User: The target is SirA, the sporulation inhibitor of replication protein from Bacillaceae: MERHYYTYLIEEEFASHYFGRESVMFKLFYDYHWTSPDQKSQLAAKQIEFITKPIPAAHIHKRMKMNLCREDYTQVDYVYRLIVPKGSASFIIKDRHIEILAKGPFDAETVFFEVLRKVSPCFLAMDFNMKRYGWLNPVKERNFV

The starting antibody Fv, with heavy (HC) and light (LC) chains each numbered sequentially, is: VH: QVQLQESGPGLVKPSETLSLTCTVSGFSVSESIWHWVRQAPGKGLEWLGVILKSGKTFYNTPFTSRLTISVDTSKNQFSLKLSSVTAADTAVYYCARNGDFTFDHWGQGTLVTVSS VL: EIVLTQSPDFQSVTPKEKVTITCRASQSVDDSLHWYQQKPDQSPKLLIKHASTLQSGIPSRFSGSGSGTDFTLTINSLEAEDAATYYCQQSNKLPYTFGQGTKLEIK

Predicted starting complex, target first:
């Protein structure tokens, strides 16, 4: 019912290398996510920083404004919210990842994933609670949804 | 055919900077990621670091403060600089191409001796 | 850092016999484990990639197996030119690491 995605932009070399082997990359992010902040090793953080790119926030904001219909969403700073009948989703831009929180039987978050697909084929979306992950590019998508 | 060749001084004084260049032929340096590996006399292989197509680098822990890897696309080369060297840095230095995160092509290796 | 421990450190073997070299990782490396051959005064050469995939141009007498923490390089019907030092290497987690090496000598 409730879905929580952590979406990272992966360096092209690692996206290409781990295509079909996403479970290896997912385990790195999964272990990092569930480690308490005061126990996180600097090496694990450095490895994630090495294999990912900063979120291109300005480019994403531009794409959001071009592709979202004005009536269905609100924006405050780096947070977008979409509320529709039977569903809602929030899109939160951070420095190195994007959080997408979705509720309800309607997949409101799909609109946000479409925007990200237009920005880069190398976005990896991960739901750590459900242990699901996949590339947002449909050709490279695996175990997503 | 992809070929890699290391070049640089074979003798470096302690506390100075070791500087090596890997010349790539038969392949564009901008189309892969590249590694440096070394081997002290009579010892095993030691991975030093990697450089991505973007120019981002990752260095092995003992070398984080002393190692620099860079790419020169105009000369089809990549290079290694290791500062503040000691006798412990005496080794054969290899450059290597990344092939699916393996080292699928290696240079011939060049011995660098650190001696006063 | 992931430590790779090879066994044995040294082995003297007769031609045409089967040789087995093992590599044990201190934590799982999944299938990101590779094998290299290094002859005296030569550069290492990639033999096996991703635990079991034979590199192009490598004789079929070489094979690899394993996943997780325990890996094996096998040479079926050893030949004289196989005298070398063999290294395993992991690329699952930075920094990348090598095993200490296994020196193989032919009687």
């Amino acid at each position: 019912m409730e879905r929580h995605y952590y979406t990272y932009l992966i360096e092209e070399e690692f996206a290409s290398h781990y295509f079909g082997r996403e479970s290896v990359m997912f385990k790195l992010f999964y272990d990092y996510h569930w480690t308490s902040p005061d126990q996180k090793s600097q090496l694990a953080a450095k490895q994630i920083e090495f294999i990912t790119k900063p979120i291109p926030a300005a480019h994403i904001h531009k794409r959001m404004k071009m592709n979202l219909c004005r009536e269905d969403y609100t924006q405050v700073d780096y947070v977008y919210r979409l509320i529709v009948p039977k569903g809602s989703a929030s899109f939160i831009i951070k420095d190195r990842h994007i959080e997408i929180l979705a509720k309800g039987p309607f997949d409101a978050e799909t609109v946000f994933f479409e925007v990200l697909r237009k920005v880069s084929p190398c976005f990896l979306a991960m739901d750590f609670n459900m242990k699901r992950y996949g590339w947002l590019n449909p050709v490279k998508e695996r175990n997503f949804v | 055919q992809v070929q890699l060749q290391e070049s640089g001084p074979g003798l470096v004084k302690p506390s100075e900077t070791l500087s090596l260049t890997c010349t790539v032929s038969g392949f564009s340096v901008s189309e892969s990621i590249w590694h440096w590996v070394r081997q002290a006399p009579g010892k095993g292989l030691e991975w030093l670091g990697v450089i991505l197509k973007s120019g981002k680098t990752f260095y092995n822990t003992p070398f984080t403060s002393r190692l620099t890897i860079s790419v020169d696309t105009s000369k089809n080369q990549f290079s290694l600089k290791l500062s503040s060297v000691t006798a412990a840095d005496t080794a054969v230095y290899y450059c290597a191409r990344n092939g699916d995160f393996t080292f699928d092509h290696w240079g011939q290796g060049t011995l660098v001796t650190v001696s006063s | 850092e992931i430590v790779l421990t090879q066994s044995p450190d040294f082995q003297s073997v007769t031609p045409k016999e089967k040789v087995t070299i093992t590599c044990r990782a201190s934590q799982s490396v999944d299938d990101s484990l590779h094998w290299y051959q290094q002859k005296p005064d030569q550069s290492p050469k990639l033999l096996i990639k991703h635990a079991s995939t034979l590199q192009s141009g490598i004789p079929s007498r070489f094979s690899g197996s394993g996943s997780g923490t325990d890996f094996t390089l096998t040479i079926n019907s050893l030949e004289a030119e196989d005298a070398a030092t063999y290294y395993c290497q992991q690329s699952n987690k930075l920094p990348y690491t090598f095993g200490q090496g296994t020196k193989l000598e032919i009687k």

Expert: All structures and binding effects here are computational predictions, not experimental measurements.

User: What does HC N98L do?

Expert: The mutant ranks far lower than the starting design, which remains the template. HC N98 has no stable contact with SirA, and the mutant cannot be placed reliably, so contacts do not explain the drop.

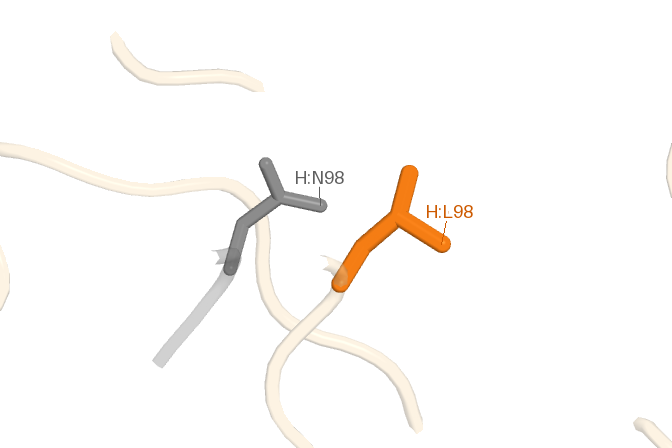
HC N98L, with the old side chain gray and the new orange; target residues, blue in close-ups, are too distant to appear. Throughout, dashed lines are the polar contacts of just the one model drawn; a bond that most other predictions lack is treated as absent in the text.

User: What about HC V50L/L52H with LC D31I?

Expert: It is predicted to bind more weakly. HC L50 still meets target F50, but HC H52 trades packing against target E11 and F14 for contact with E13, including a hydrogen bond. LC I31 loses the salt bridge to target R21, which LC D30 takes over. The lost packing may be the cost, and the template stays.

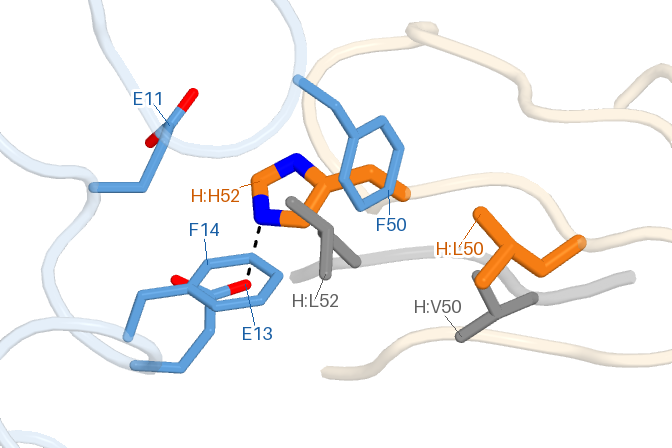
HC V50L/L52H beside target E11, E13, F14 and F50.

User: And HC E31H/T57S/F101L?

Expert: This ranks higher and becomes the template. HC L101 lies against target H17 and Y18, where phenylalanine met F14 and H17. HC position 31 still makes no lasting contact, and HC 57 still grazes target F50. Leucine may fit this helical surface better, though its effect is not isolated.

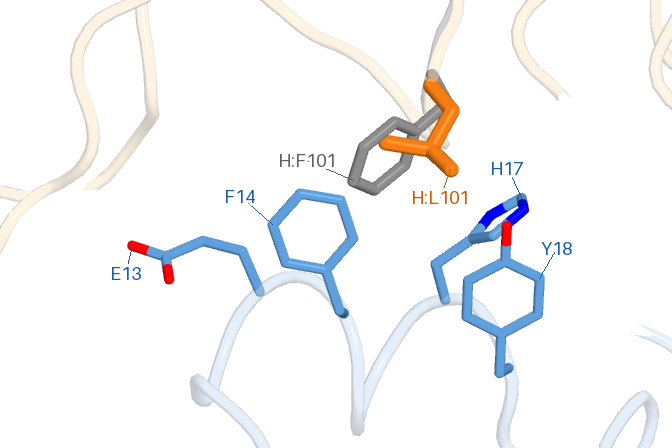
HC F101L with target E13, F14, H17 and Y18.

User: How does HC F27W/L52T/D100N fare?

Expert: By the model, it is less likely to bind, so it is dropped. HC T52 keeps target F50 but loses E11 and F14, suggesting that threonine is too short to span the patch. HC W27 loses a faint contact with target V145, while HC N100 hydrogen-bonds to target H17 through its backbone.

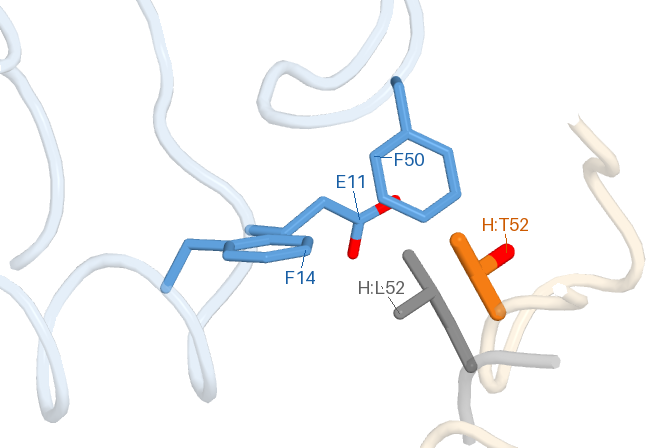
HC L52T near target E11, F14 and F50.

User: What happens with LC N92F?

Expert: It is predicted to bind more tightly and is carried forward. Asparagine only skimmed target Y18, V24 and Q47, whereas phenylalanine rests against V24, K27 and L28. Neighboring LC K93 also gains contact with target L28. The ring probably helps by covering a nonpolar patch of valine, leucine and lysine's hydrocarbon stem.

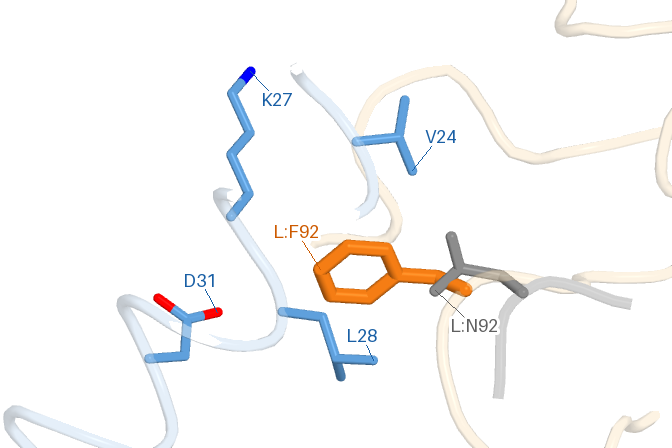
LC N92F with target V24, K27, L28 and D31.

User: And HC K53E with LC S32G/S91R?

Expert: This ranks far lower, leaving the template unchanged. No reliable complex emerges. HC K53 formed a salt bridge with target E12 and touched E13, so glutamate could be repelled by both. The LC mutations, at positions that grazed target V24 and Y18, may contribute too.

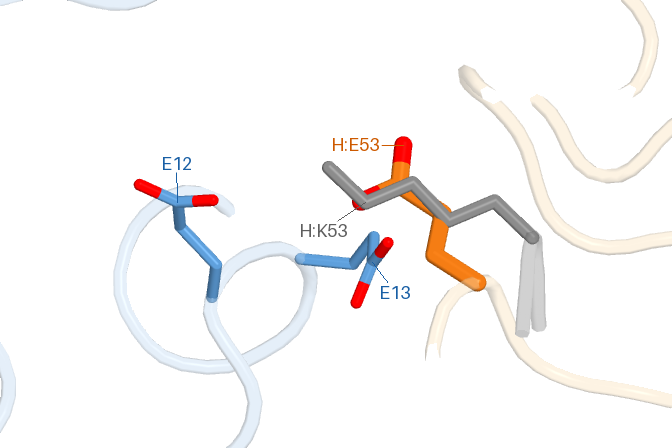
HC K53E beside target E12 and E13.

User: What does HC S57T/F58Y/L101F give?

Expert: It is predicted to bind much more weakly and is not kept. HC Y58 loses target L43, perhaps because its hydroxyl suits that nonpolar neighbor poorly. HC F101 shifts back from target Y18 to F14, and HC T57 still brushes target F50. Elsewhere, HC I33 loses packing and HC K53 its salt bridge. No single mutation can take the blame.

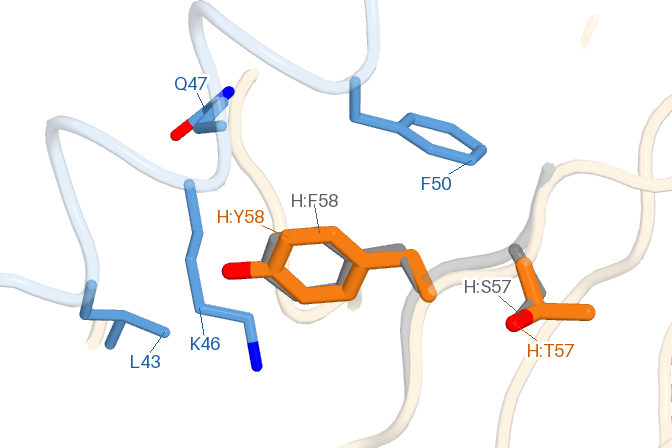
HC S57T/F58Y with target L43, K46, Q47 and F50.

User: How about HC K53Y/D100W with LC L94K?

Expert: The model finds it far less likely to bind, and the template stands. Its placement is uncertain, so only the old contacts offer clues. HC Y53 cannot form the salt bridge to target E12, HC W100 adds bulk near target H17 and R21, and LC K94 puts charge where leucine met target Q47 and F50.

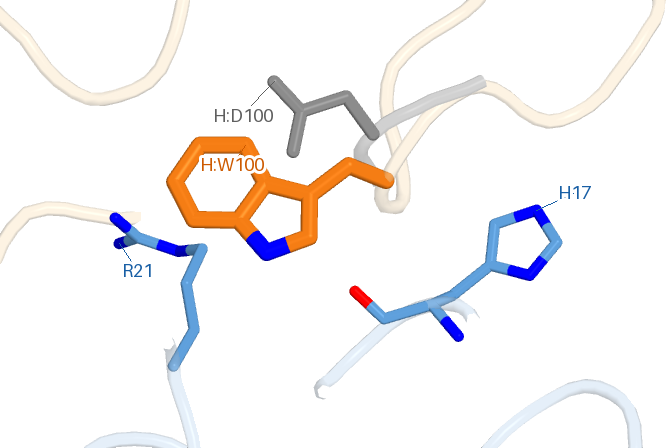
HC D100W, overlaid on the template's pose, near target H17 and R21.

User: And HC V50A/S57K with LC D30E?

Expert: It ranks about the same, so the template is retained. HC A50 still reaches target F50, while HC K57 has no stable partner. LC E30 touches target V24 and K27 but lacks the salt bridge to K27. The antibody shifts, and new salt bridges to target E13 and E49 may offset the losses.

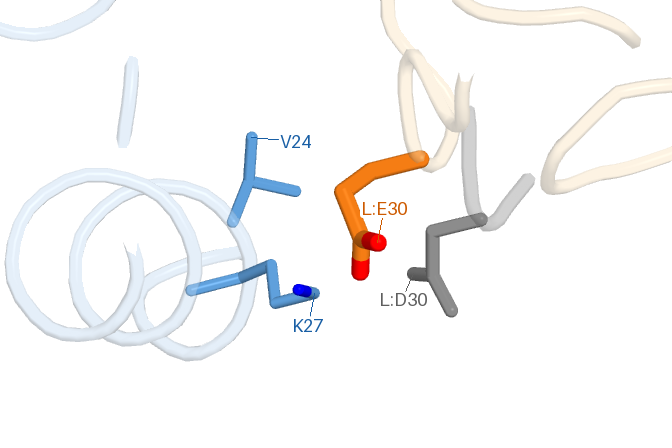
LC D30E beside target V24 and K27.

User: What about HC L52N/S57V with LC F92Y?

Expert: This mutant is predicted to bind far more weakly and is discarded. HC N52 hydrogen-bonds to the backbone of target F50 but gives up packing against E11, E13 and F14. LC Y92 loses the snug fit against target V24, K27 and L28, while HC V57 changes little. Added polarity at two packing positions is a plausible cause.

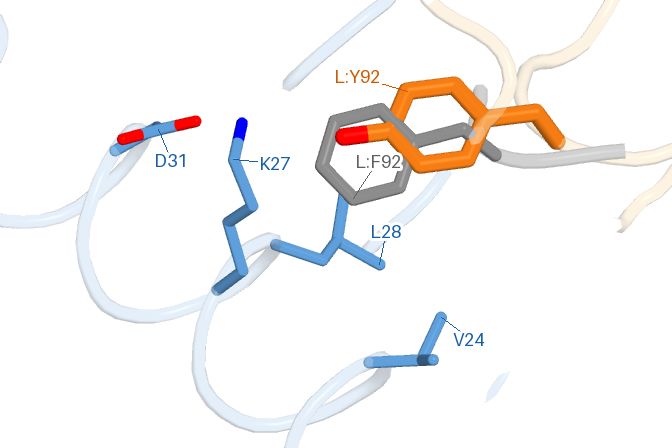
LC F92Y with target V24, K27, L28 and D31.

User: How does HC K56R/L101K with LC S91F do?

Expert: It ranks far below the template, which stays. No dependable binding geometry is found. HC K56 paired with target E11 and hydrogen-bonded to the backbone of E49, F50 and T52, an arrangement that arginine may not fit. Charge at HC 101 and bulk at LC 91, both near target Y18, could also interfere.

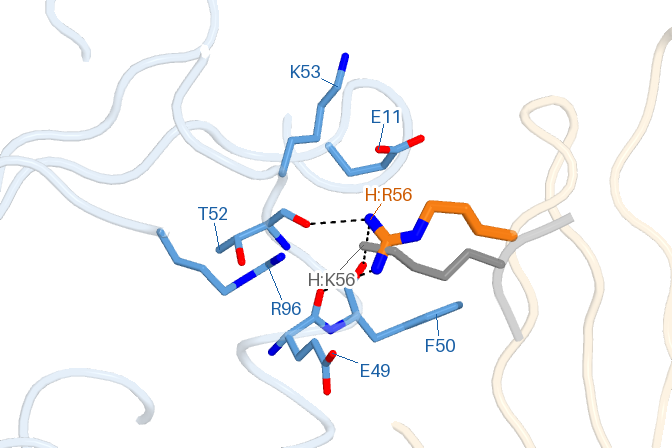
HC K56R among target E11, E49, F50, T52, K53 and R96.

User: And HC N98L with LC D30V/L94F?

Expert: By the model, this is more likely to bind, and it becomes the template. LC F94 keeps leucine's contacts with target Q47 and F50, perhaps filling the space better, and LC F92 gains a backbone hydrogen bond to target Q47. LC V30 touches target K27 without the salt bridge. HC L98 preserves the packing and backbone hydrogen bond that asparagine by now makes with target H17. HC N98L alone was very damaging at the start, so its effect appears to depend on context.

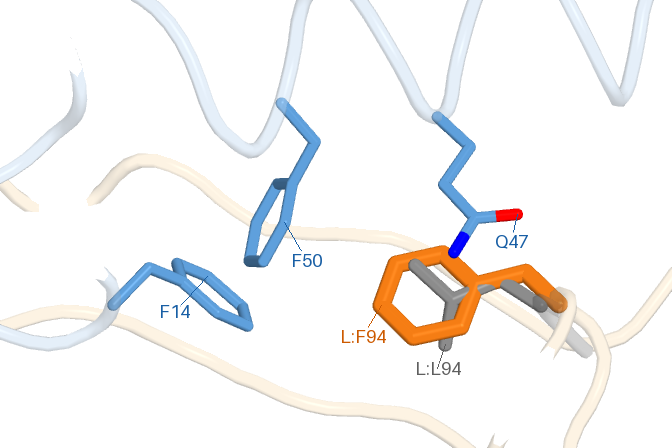
LC L94F beside target F14, Q47 and F50.

User: What does HC S57T/L101M with LC F94Y do?

Expert: Predicted binding is about unchanged, and the template is kept. HC M101 holds target H17 and Y18, HC T57 stays peripheral, and LC Y94 retains target Q47 and F50 while adding F14. These conservative swaps seem tolerated.

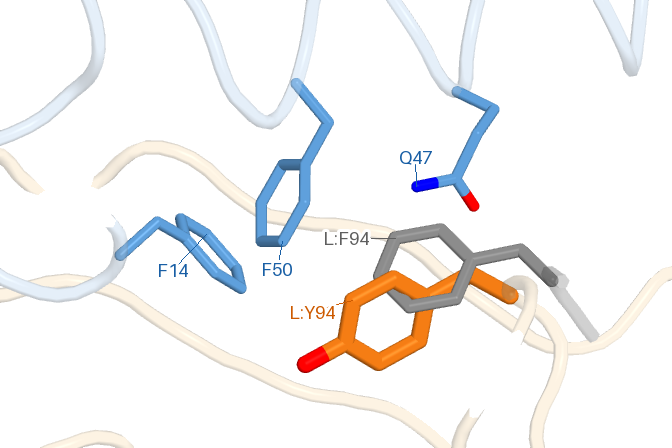
LC F94Y beside target F14, Q47 and F50.

User: And HC S32E?

Expert: It ranks roughly level with the template and is not adopted. Serine grazed target E13 and H17, whereas glutamate forms a salt bridge with R142, and other contacts appear along SirA's C-terminal tail. They bring no evident gain, possibly because holding a chain end in place has its own cost.

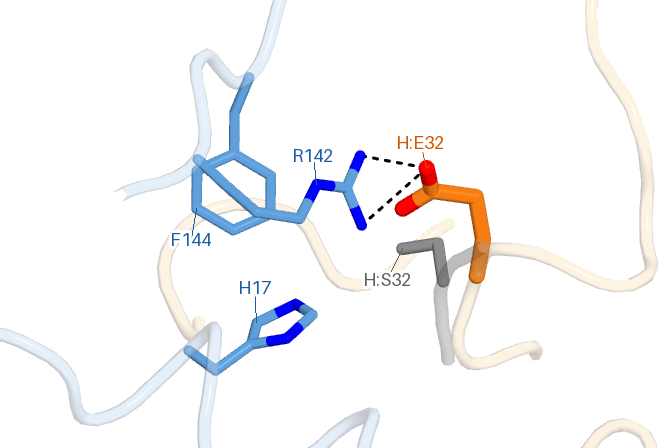
HC S32E with target H17, R142 and F144.

User: How about HC G99E with LC D31S/F94L?

Expert: It is predicted to bind more weakly, so the template holds. LC L94 keeps target Q47 and F50, but LC F92 loses its backbone hydrogen bond to Q47. HC E99 still only skims target H17, HC L101 loses its packing there, and LC S31 no longer grazes target V24. This fits a preference for a ring at LC 94, without isolating it.

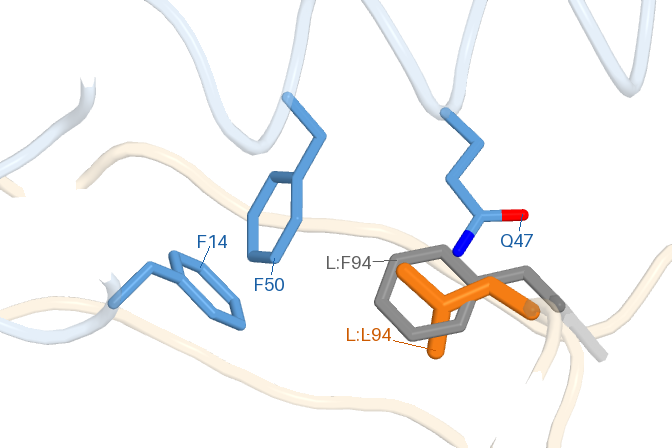
LC F94L beside target F14, Q47 and F50.

User: What happens with HC L101T?

Expert: The model finds it about as likely to bind, and the template stays. Threonine keeps target Y18 but loses H17, suggesting that packing against H17 from this position is dispensable.

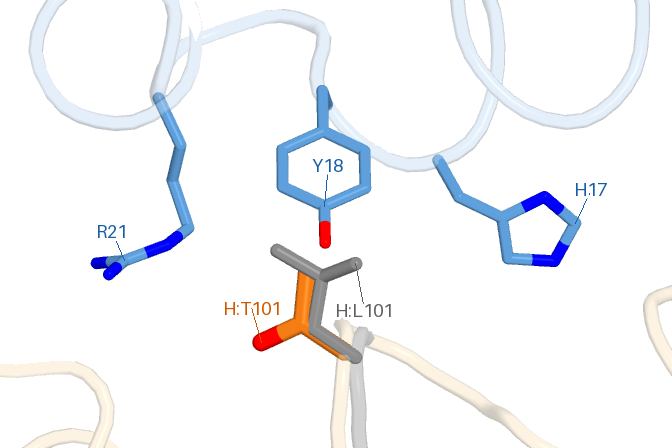
HC L101T near target H17, Y18 and R21.

User: Which design is best overall?

Expert: The template carrying HC E31H/T57S/N98L/F101L and LC D30V/N92F/L94F ranks far higher than the start, with a confidently predicted interface. Its sequence is: VH: QVQLQESGPGLVKPSETLSLTCTVSGFSVSHSIWHWVRQAPGKGLEWLGVILKSGKSFYNTPFTSRLTISVDTSKNQFSLKLSSVTAADTAVYYCARLGDLTFDHWGQGTLVTVSS VL: EIVLTQSPDFQSVTPKEKVTITCRASQSVVDSLHWYQQKPDQSPKLLIKHASTLQSGIPSRFSGSGSGTDFTLTINSLEAEDAATYYCQQSFKFPYTFGQGTKLEIK

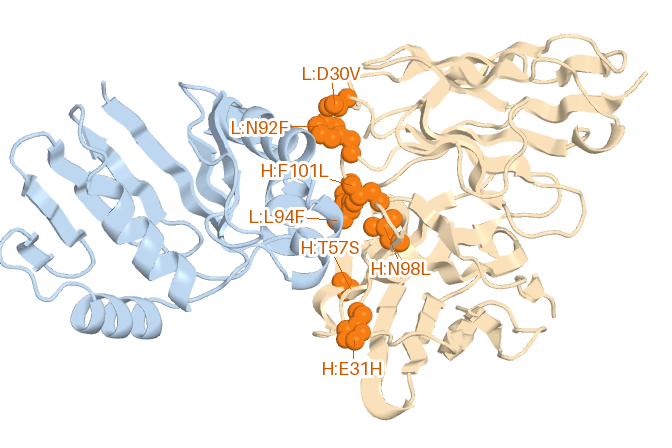
The final complex, with SirA pale blue, the antibody pale orange and mutated side chains as orange spheres.

User: What does SirA want from a binder?

Expert: The predictions favor nonpolar packing flanked by lysines. The clearest evidence supports phenylalanine at LC 92, against target V24, K27 and L28. Combined mutants suggest phenylalanine or tyrosine at LC 94, leucine at HC 52 and phenylalanine at HC 58, all around target F50. HC 101 accepts leucine, methionine or threonine, each reaching target Y18. HC K53 and K56 pair with target E12 and E11, respectively.

Changes to avoid, judging from mutants with several mutations, are polar residues at HC 52, tyrosine at HC 58 or LC 92, replacement of either lysine, bulk at LC 91, and positive charge at LC 94 or HC 101.